Side-chain substitutions in a minibinder against a Myxococcia SIMPL domain protein

The binder covers a patch of the SIMPL domain-containing protein from Myxococcia made up of one face of a helix, an exposed strand edge beside it, and part of a neighbouring strand. It is a 72-residue minibinder that meets this surface mainly through its first helix and second strand.

Target sequence: MKEQQKHATITVTGTGAVKVAPDEAVVRLSVVTEAETAAAATAANAERTLAVIEAVSSEPNHDVSTSGLTLWPTSRVNPETREREITGFRASNSVSVKTKVGYAGQIFDVGVKAGANQSSGIDFRLQDDTKHRDEALTRAVQRALAQASTIAQAAELKLGAPASIELEPGLGEVELRGQTLELRAASTPASPEELTIAVTVRVVFHARR

Starting binder: SRFRTITFEFILPKPPDIAFKRAVYRLIQAVLEFLERRNPNVDPMVTMNVEKLPDGSYRLRIRFVYRFLRRR

Modelled complex:
């Protein structure tokens, strides 16, 4: 009678996380103009957008870019005739400034003073997160192994080699709070919160008695 | 009325600088003024964007989509 070796599997997920200070800020400013004609709305937009670009480009930065111009009619449906009526035209243009974290507030203030009248805020991020993602991945695998080892010990099993390792879609960086849009001046910048880079793996381990 | 389209496209070896952007805005304004002179009830939409191409060059595209509406 042949002694049969018991085969089991242990499936775990491990999450590794790295906290890191951002090294880049992206200041996002917009110029929105309205006028009765499309040409007038566009001309006003171009003048203000170019002024914003000039002003923020004079500040410390490593990139100033625009997302492009968009022009749309504004309209409403006349409730009595049910016909669409053009009420004017709106032009929008966005300016993004990549800079060091410490300059974000003054760039925001300069852009608003030069003519920006909307903002989606300031986005704090890493220029290159490769090393931190690799560290988070290493930690994720280590935690999966530790959890599988604990399970194996409690179940009186010997933990074997991984049968599979899958990288799950991980959470991205946590969005940092931006500067307030009450735009009289940015206060002295507080340091932004640390980013969390998290990686999750699913590991199936062989186990035996 | 039917929508009509006018498209301008520029292929640039480098990202457009501020002088080139200024010229593009003047072109946009000139086209819109021309359309408005033809019919003050023109209903235009305009987009302009810049895209980096795989070969490292840049495409600046301007698209006008417009129609002429009837005066009430």
């Amino acid at each position: 009678m042949k002694e049969q070796q018991k085969h089991a599997t242990i499936t775990v997920t491990g999450t590794g996380a790295v906290k890191v200070a951002p090294d880049e800020a992206v200041v996002r400013l917009s110029v929105v103009t309205e006028a009765e004609t499309a040409a007038a709305a566009t001309a006003a937009n171009a003048e203000r957008t170019l002024a914003v670009i000039e002003a923020v480009s004079s500040e410390p930065n490593h990139d100033v870019s625009t997302s492009g111009l968009t022009l749309w009619p504004t309209s409403r449906v006349n409730p009595e005739t049910r016909e669409r009526e053009i009420t004017g035209f709106r032009a929008s243009n966005s300016v993004s400034v990549k800079t060091k974290v410490g300059y974000a507030g003054q760039i925001f203030d300069v852009g608003v003073k030069a003519g920006a009248n909307q903002s989606s805020g300031i986005d704090f991020r890493l220029q290159d997160d490769t090393k931190h993602r690799d560290e988070a991945l290493t930690r994720a695998v280590q935690r999966a192994l530790a959890q599988a080892s604990t399970i194996a010990q409690a179940a009186e099993l010997k933990l074997g080699a991984p049968a599979s390792i899958e990288l799950e879609p991980g959470l991205g960086e946590v969005e940092l709070r931006g500067q307030t849009l009450e735009l009289r001046a940015a206060s002295t910048p507080a340091s932004p919160e640390e980013l969390t880079i998290a990686v999750t793996v699913r590991v199936v381990f062989h186990a035996r008695r | 009325s039917r929508f009509r389209t006018i498209t301008f496209e520029f292929i640039l070896p480098k990202p457009p600088d501020i002088a080139f952007k200024r010229a593009v805005y003047r072109l946009i304004q000139a086209v819109l003024e021309f359309l408005e002179r033809r019919n003050p009830n023109v209903d235009p939409m305009v987009t302009m964007n810049v895209e980096k191409l795989p070969d490292g060059s840049y495409r600046l595209r301007i698209r006008f989509v417009y129609r002429f509406l009837r005066r009430r």

Every structure here, and every gain, loss or tie, is computed rather than measured. Each candidate makes one substitution in the reference, meaning the best design so far. Substituted residues are always the binder's, and their partners are the target's.

The first candidate changes methionine 45 to tyrosine in the second strand, where the methionine rests on the target's Trp72. Relative to the reference, it is predicted to bind about the same. The ring keeps Trp72 and also reaches Pro73, without evident benefit here, so methionine stays.

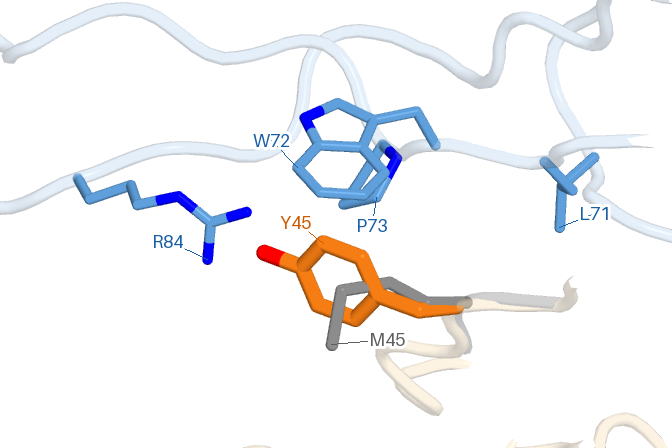
Methionine 45 to tyrosine near Leu71, Trp72, Pro73 and Arg84, with the old side chain gray, the new one orange and target residues blue. The close-ups each come from a single predicted structure, whose polar contacts are dashed; a bond that most other predictions lack is treated as absent in the text.

Next is tyrosine 25 to leucine. This helix residue lies against the target's Ala46, Leu50 and Leu69 and hydrogen-bonds to Asn93. Predicted binding goes down sharply. The variant has no reliably modelled position on the target, but leucine plausibly lacks both the ring's reach and its polar tip.

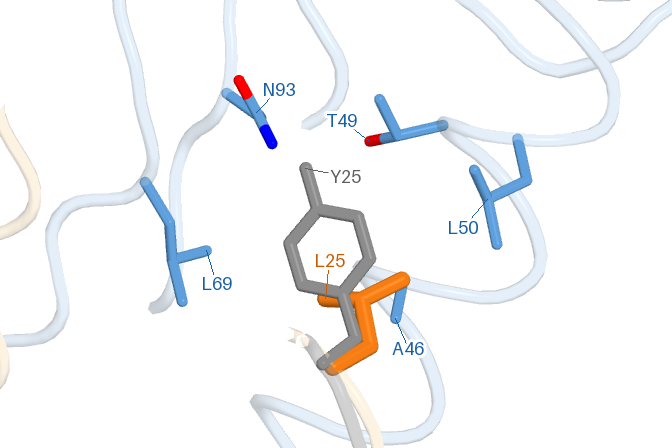
Tyrosine 25 to leucine, overlaid on the reference pose, with Ala46, Thr49, Leu50, Leu69 and Asn93.

Aspartate 43 to glutamate alters a strand residue that forms a salt bridge with the target's Arg84 and touches Ile86. For this variant, modelled binding improves greatly. Glutamate keeps both partners and adds Pro73, so its extra methylene probably supplies packing while letting the charge sit comfortably. This becomes the reference.

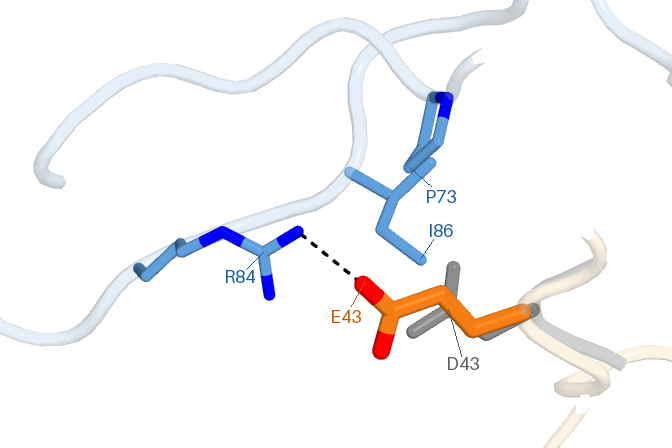
Aspartate 43 to glutamate, with Pro73, Arg84 and Ile86.

Glutamate 36 to glutamine removes the charge from a helix residue that hydrogen-bonds to the target backbone at Ala38 and Ala39. Relative to the reference, this is expected to bind worse. Glutamine only grazes Thr37, while the binder's Ile28 loses Leu69 and its Leu32 loses Thr42. The alanines begin a target helix, where free backbone NH groups likely prefer a carboxylate to a neutral amide.

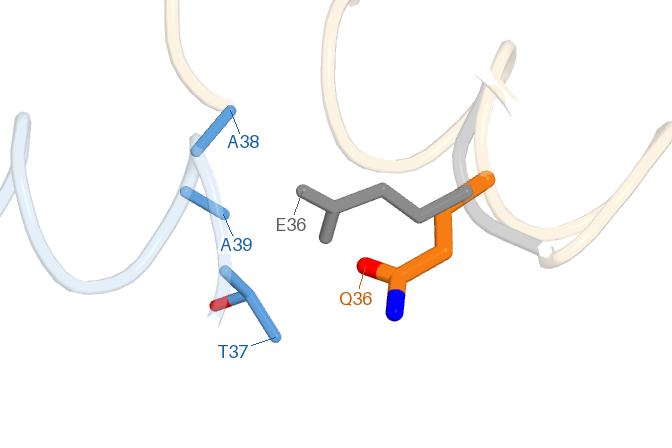
Glutamate 36 to glutamine, with Thr37, Ala38 and Ala39.

Tyrosine 25 to phenylalanine deletes the hydroxyl from a ring that, in this reference, contacts the target's Ala46 and Leu50 and bonds to Asn93. Computed binding goes down. The packing survives but the hydrogen bond does not, suggesting that the hydroxyl itself contributes.

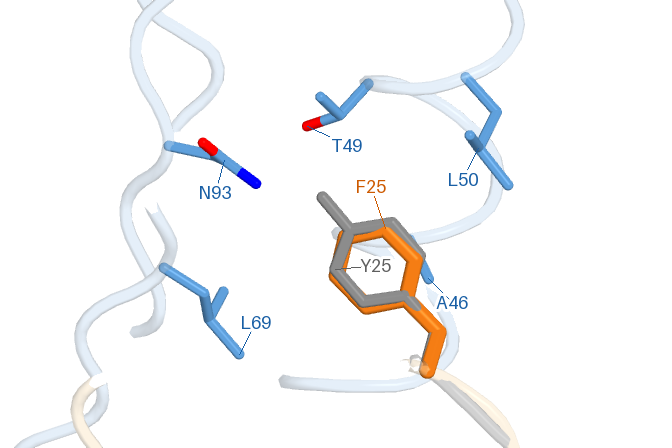
Tyrosine 25 to phenylalanine, with Ala46, Thr49, Leu50, Leu69 and Asn93.

Glutamate 36 to aspartate shortens the acid that bonds to the backbone of the target's Ala38 and Ala39. For this variant, predicted binding deteriorates. Aspartate makes no lasting contact, and the binder's Ile28 again loses Leu69. Charge apparently helps only when the side chain is long enough to deliver it.

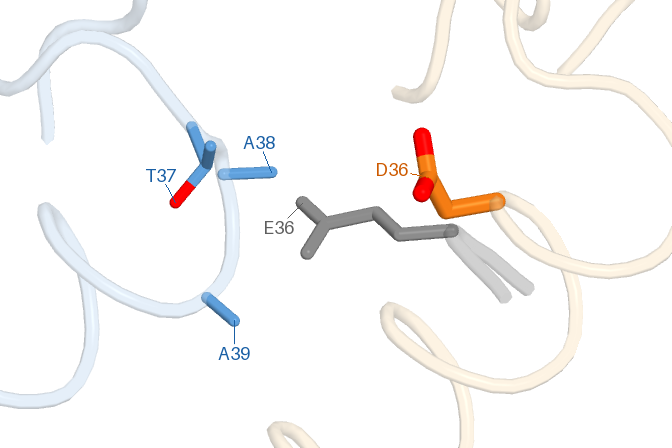
Glutamate 36 to aspartate, with Thr37, Ala38 and Ala39.

Isoleucine 28 to leucine moves a branch in a helix side chain that sits against the target's Thr42 and Leu69. Relative to the reference, it is predicted to bind worse. Leucine leaves Thr42 and only brushes Leu69. The two residues are equally large and similarly hydrophobic, so shape is the likely difference.

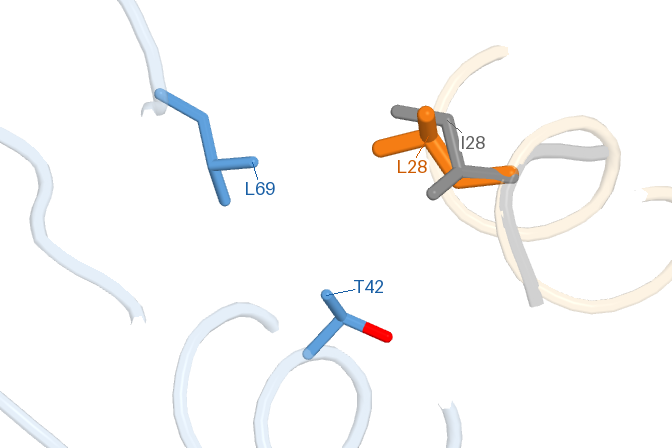
Isoleucine 28 to leucine, with Thr42 and Leu69.

Valine 46 to threonine sits in the strand pairing, where valine both packs against the target's Leu71 and joins it through a backbone hydrogen bond. Modelled binding goes down a long way. Both interactions persist, so the contacts do not explain the drop. One possibility is the cost of burying a hydroxyl against leucine.

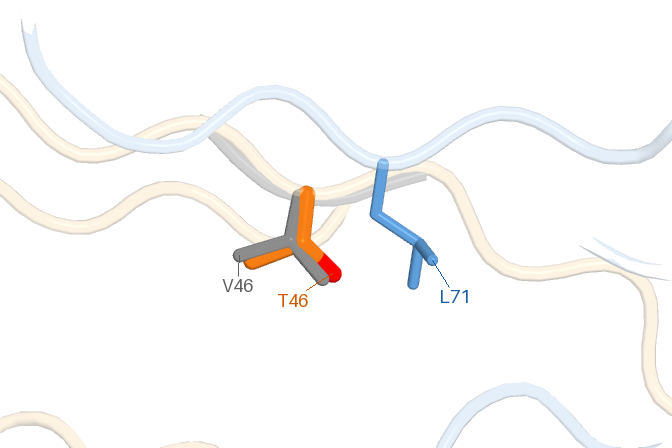
Valine 46 to threonine, with Leu71.

Further along the strand comes methionine 48 to leucine. Methionine covers the target's Gly68 and Leu69 and pairs with the Leu69 backbone. For this variant, expected binding is essentially unchanged. Leucine gives up Gly68 but keeps the Leu69 packing and pairing, which seems sufficient. Methionine is retained.

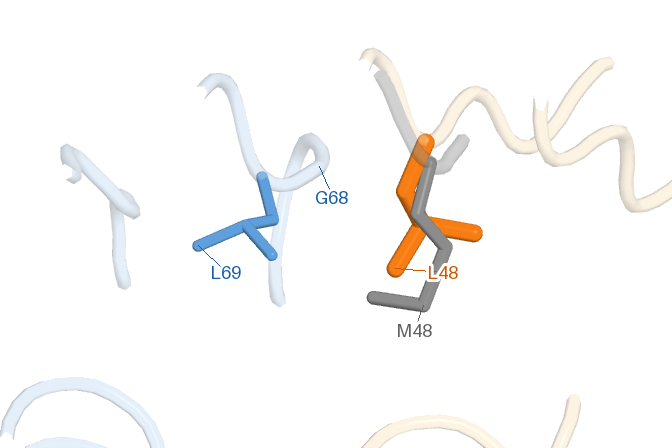
Methionine 48 to leucine, with Gly68 and Leu69.

Arginine 22 to glutamine replaces a helix residue that leans on the target's Leu50. Relative to the reference, it is predicted to bind much worse. Glutamine still touches Leu50, and the binder's Lys21 gains a hydrogen bond to Thr66, but its Tyr25 loses Leu50 and its Ile28 loses Leu69. The long arginine may help seat the whole helix.

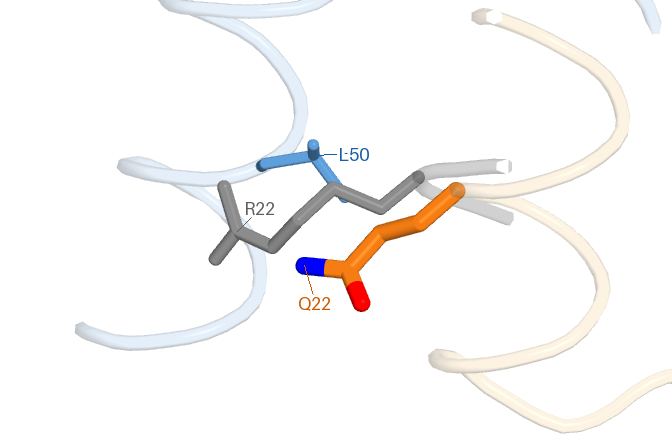
Arginine 22 to glutamine, with Leu50.

Glutamate 43 to lysine reverses the charge of the residue that pairs with the target's Arg84 and contacts Pro73 and Ile86. Computed binding goes down. Lysine keeps only Ile86, and although the binder's Arg67 is no longer near the like-charged Arg84, that relief apparently cannot offset the lost salt bridge and packing.

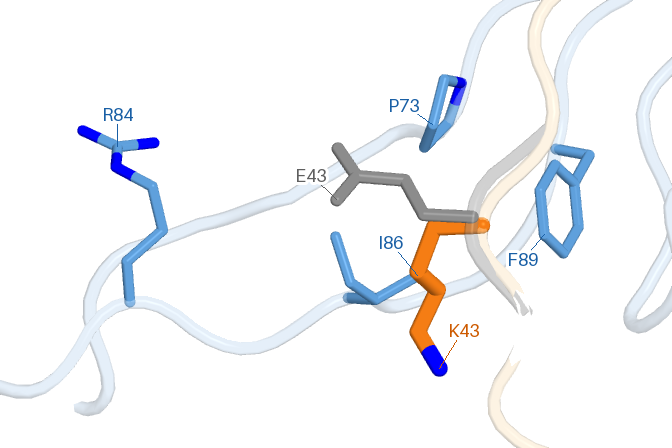
Glutamate 43 to lysine, with Pro73, Arg84, Ile86 and Phe89.

Leucine 32 to valine shrinks a helix side chain nestled among the target's Ala38, Ala39, Thr42 and Leu71. For this variant, predicted binding deteriorates severely. Valine reaches just the alanines, probably leaving a hollow where leucine bridged the target's helix and strand.

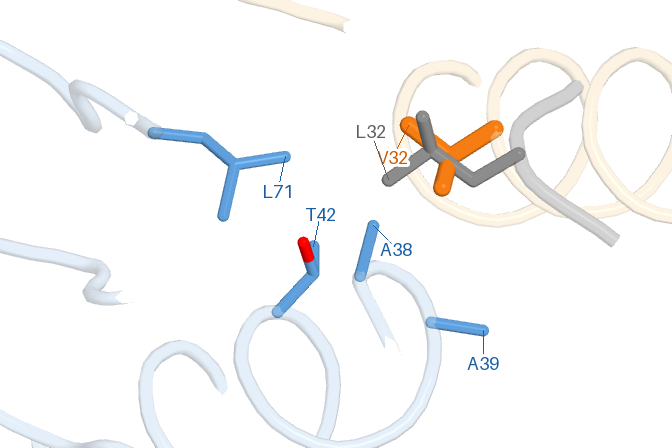
Leucine 32 to valine, with Ala38, Ala39, Thr42 and Leu71.

Methionine 45 to asparagine puts a short polar group in place of the side chain lying on the target's Trp72. Relative to the reference, it is expected to bind worse. Asparagine still meets Trp72, but likely offers the indole too little nonpolar surface.

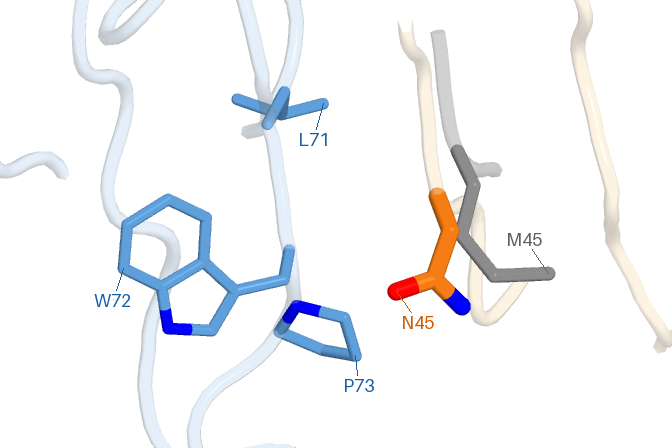
Methionine 45 to asparagine, with Leu71, Trp72 and Pro73.

Valine 42 to phenylalanine enlarges a strand residue that only skims the target's Phe89. Modelled binding goes down. The ring gets no better purchase on Phe89, and the binder's Glu36 trades its hydrogen bonds to Ala38 and Ala39 for contact with Thr37. The added bulk seems to disturb that nearby anchor.

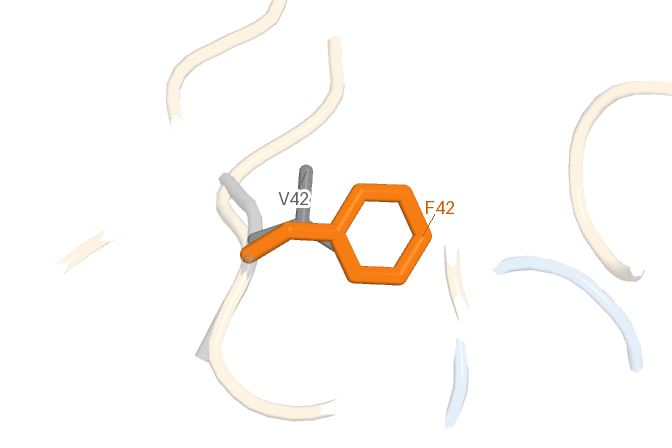
Valine 42 to phenylalanine, with no target residue close enough to draw.

Methionine 45 to tyrosine returns, now alongside the binder's Glu43, with the methionine still lying on the target's Trp72. For this variant, predicted binding improves. Tyrosine again spans Trp72 and Pro73, although the binder's Leu32 loses Leu71. The earlier tie had aspartate at position 43, so the ring's value may depend on glutamate, which also touches Pro73. This is the new reference.

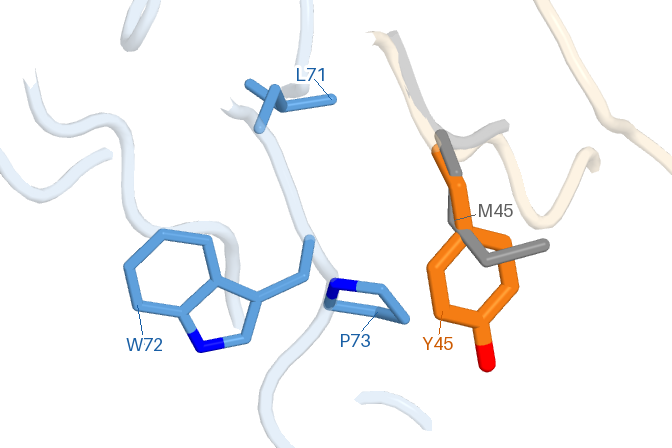
Methionine 45 to tyrosine, with Leu71, Trp72 and Pro73.

Glutamate 36 to tryptophan places a large ring where the carboxylate bonds to the target backbone at Ala38 and Ala39. Relative to the reference, it is predicted to bind far worse. No dependable bound arrangement emerges. Tryptophan cannot accept those hydrogen bonds, and it may also crowd the end of the target helix.

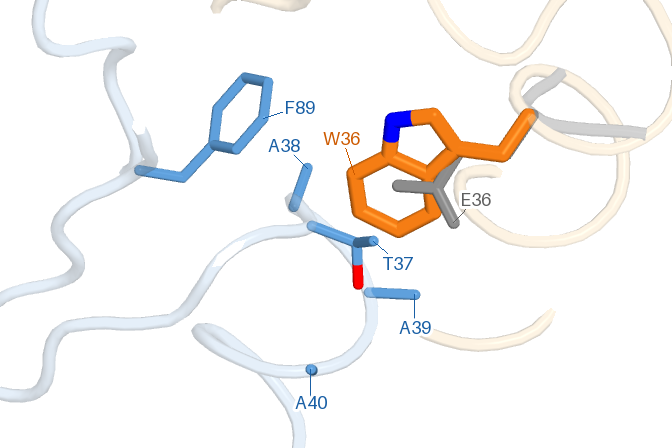
Glutamate 36 to tryptophan, overlaid on the reference pose, with Thr37, Ala38, Ala39, Ala40 and Phe89.

Methionine 48 to glutamate brings a charge to the residue that covers the target's Gly68 and Leu69 and pairs with the Leu69 backbone. Computed binding goes up. Glutamate preserves those contacts and adds a side-chain hydrogen bond to that backbone, which neither methionine nor leucine makes and which probably explains the gain. The binder's Ile18 also picks up Glu54, and its Pro44 picks up Leu71. The substitution is kept.

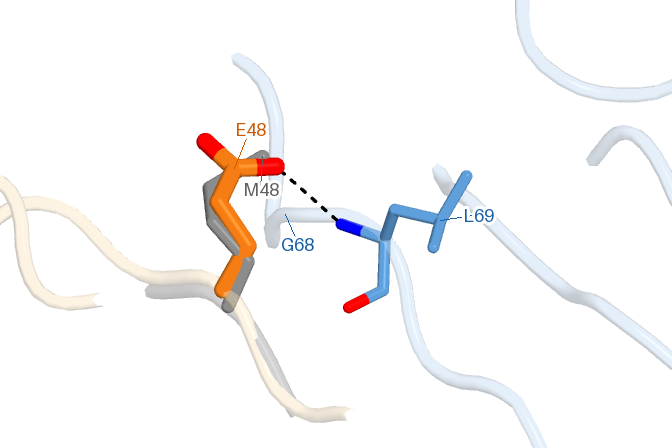
Methionine 48 to glutamate, with Gly68 and Leu69.

That candidate is the best overall, combining aspartate 43 to glutamate, methionine 45 to tyrosine and methionine 48 to glutamate. Its interface is modelled with confidence, and it is predicted to bind far better than the starting design.

Final binder: SRFRTITFEFILPKPPDIAFKRAVYRLIQAVLEFLERRNPNVEPYVTENVEKLPDGSYRLRIRFVYRFLRRR

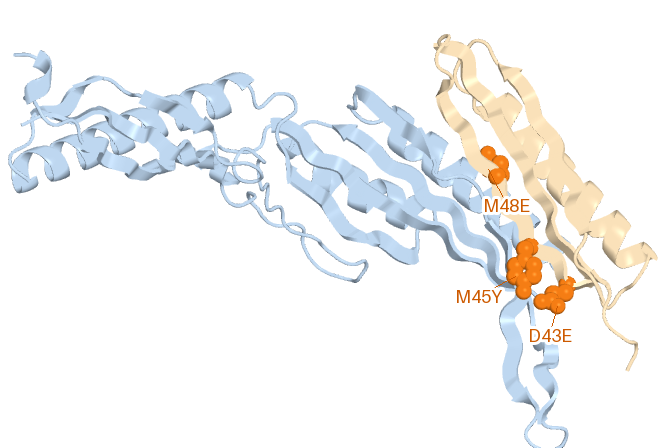
The whole final complex, with the target pale blue, the binder pale orange and the substituted side chains as orange spheres.

On the binder's helix, the predictions favor a closely fitted set of side chains: Arg22 over the target's Leu50, Tyr25 with both its ring and a hydroxyl for Asn93, Ile28 against Thr42 and Leu69, and full-length Leu32 beside Ala38, Ala39 and Thr42. Position 36 needs glutamate's charge and reach together to meet the start of the target helix.

On the binder's strand, they favor backbone pairing with the target's Leu69 and Leu71, Glu43 facing Arg84, Tyr45 over Trp72 and Pro73 once Glu43 is present, nonpolar Val46, and Glu48 bonding to the Leu69 backbone. They argue against shortening or reshaping the helix contacts, bulk at binder positions 36 or 42, positive charge at 43, and small polar residues at 45 or 46.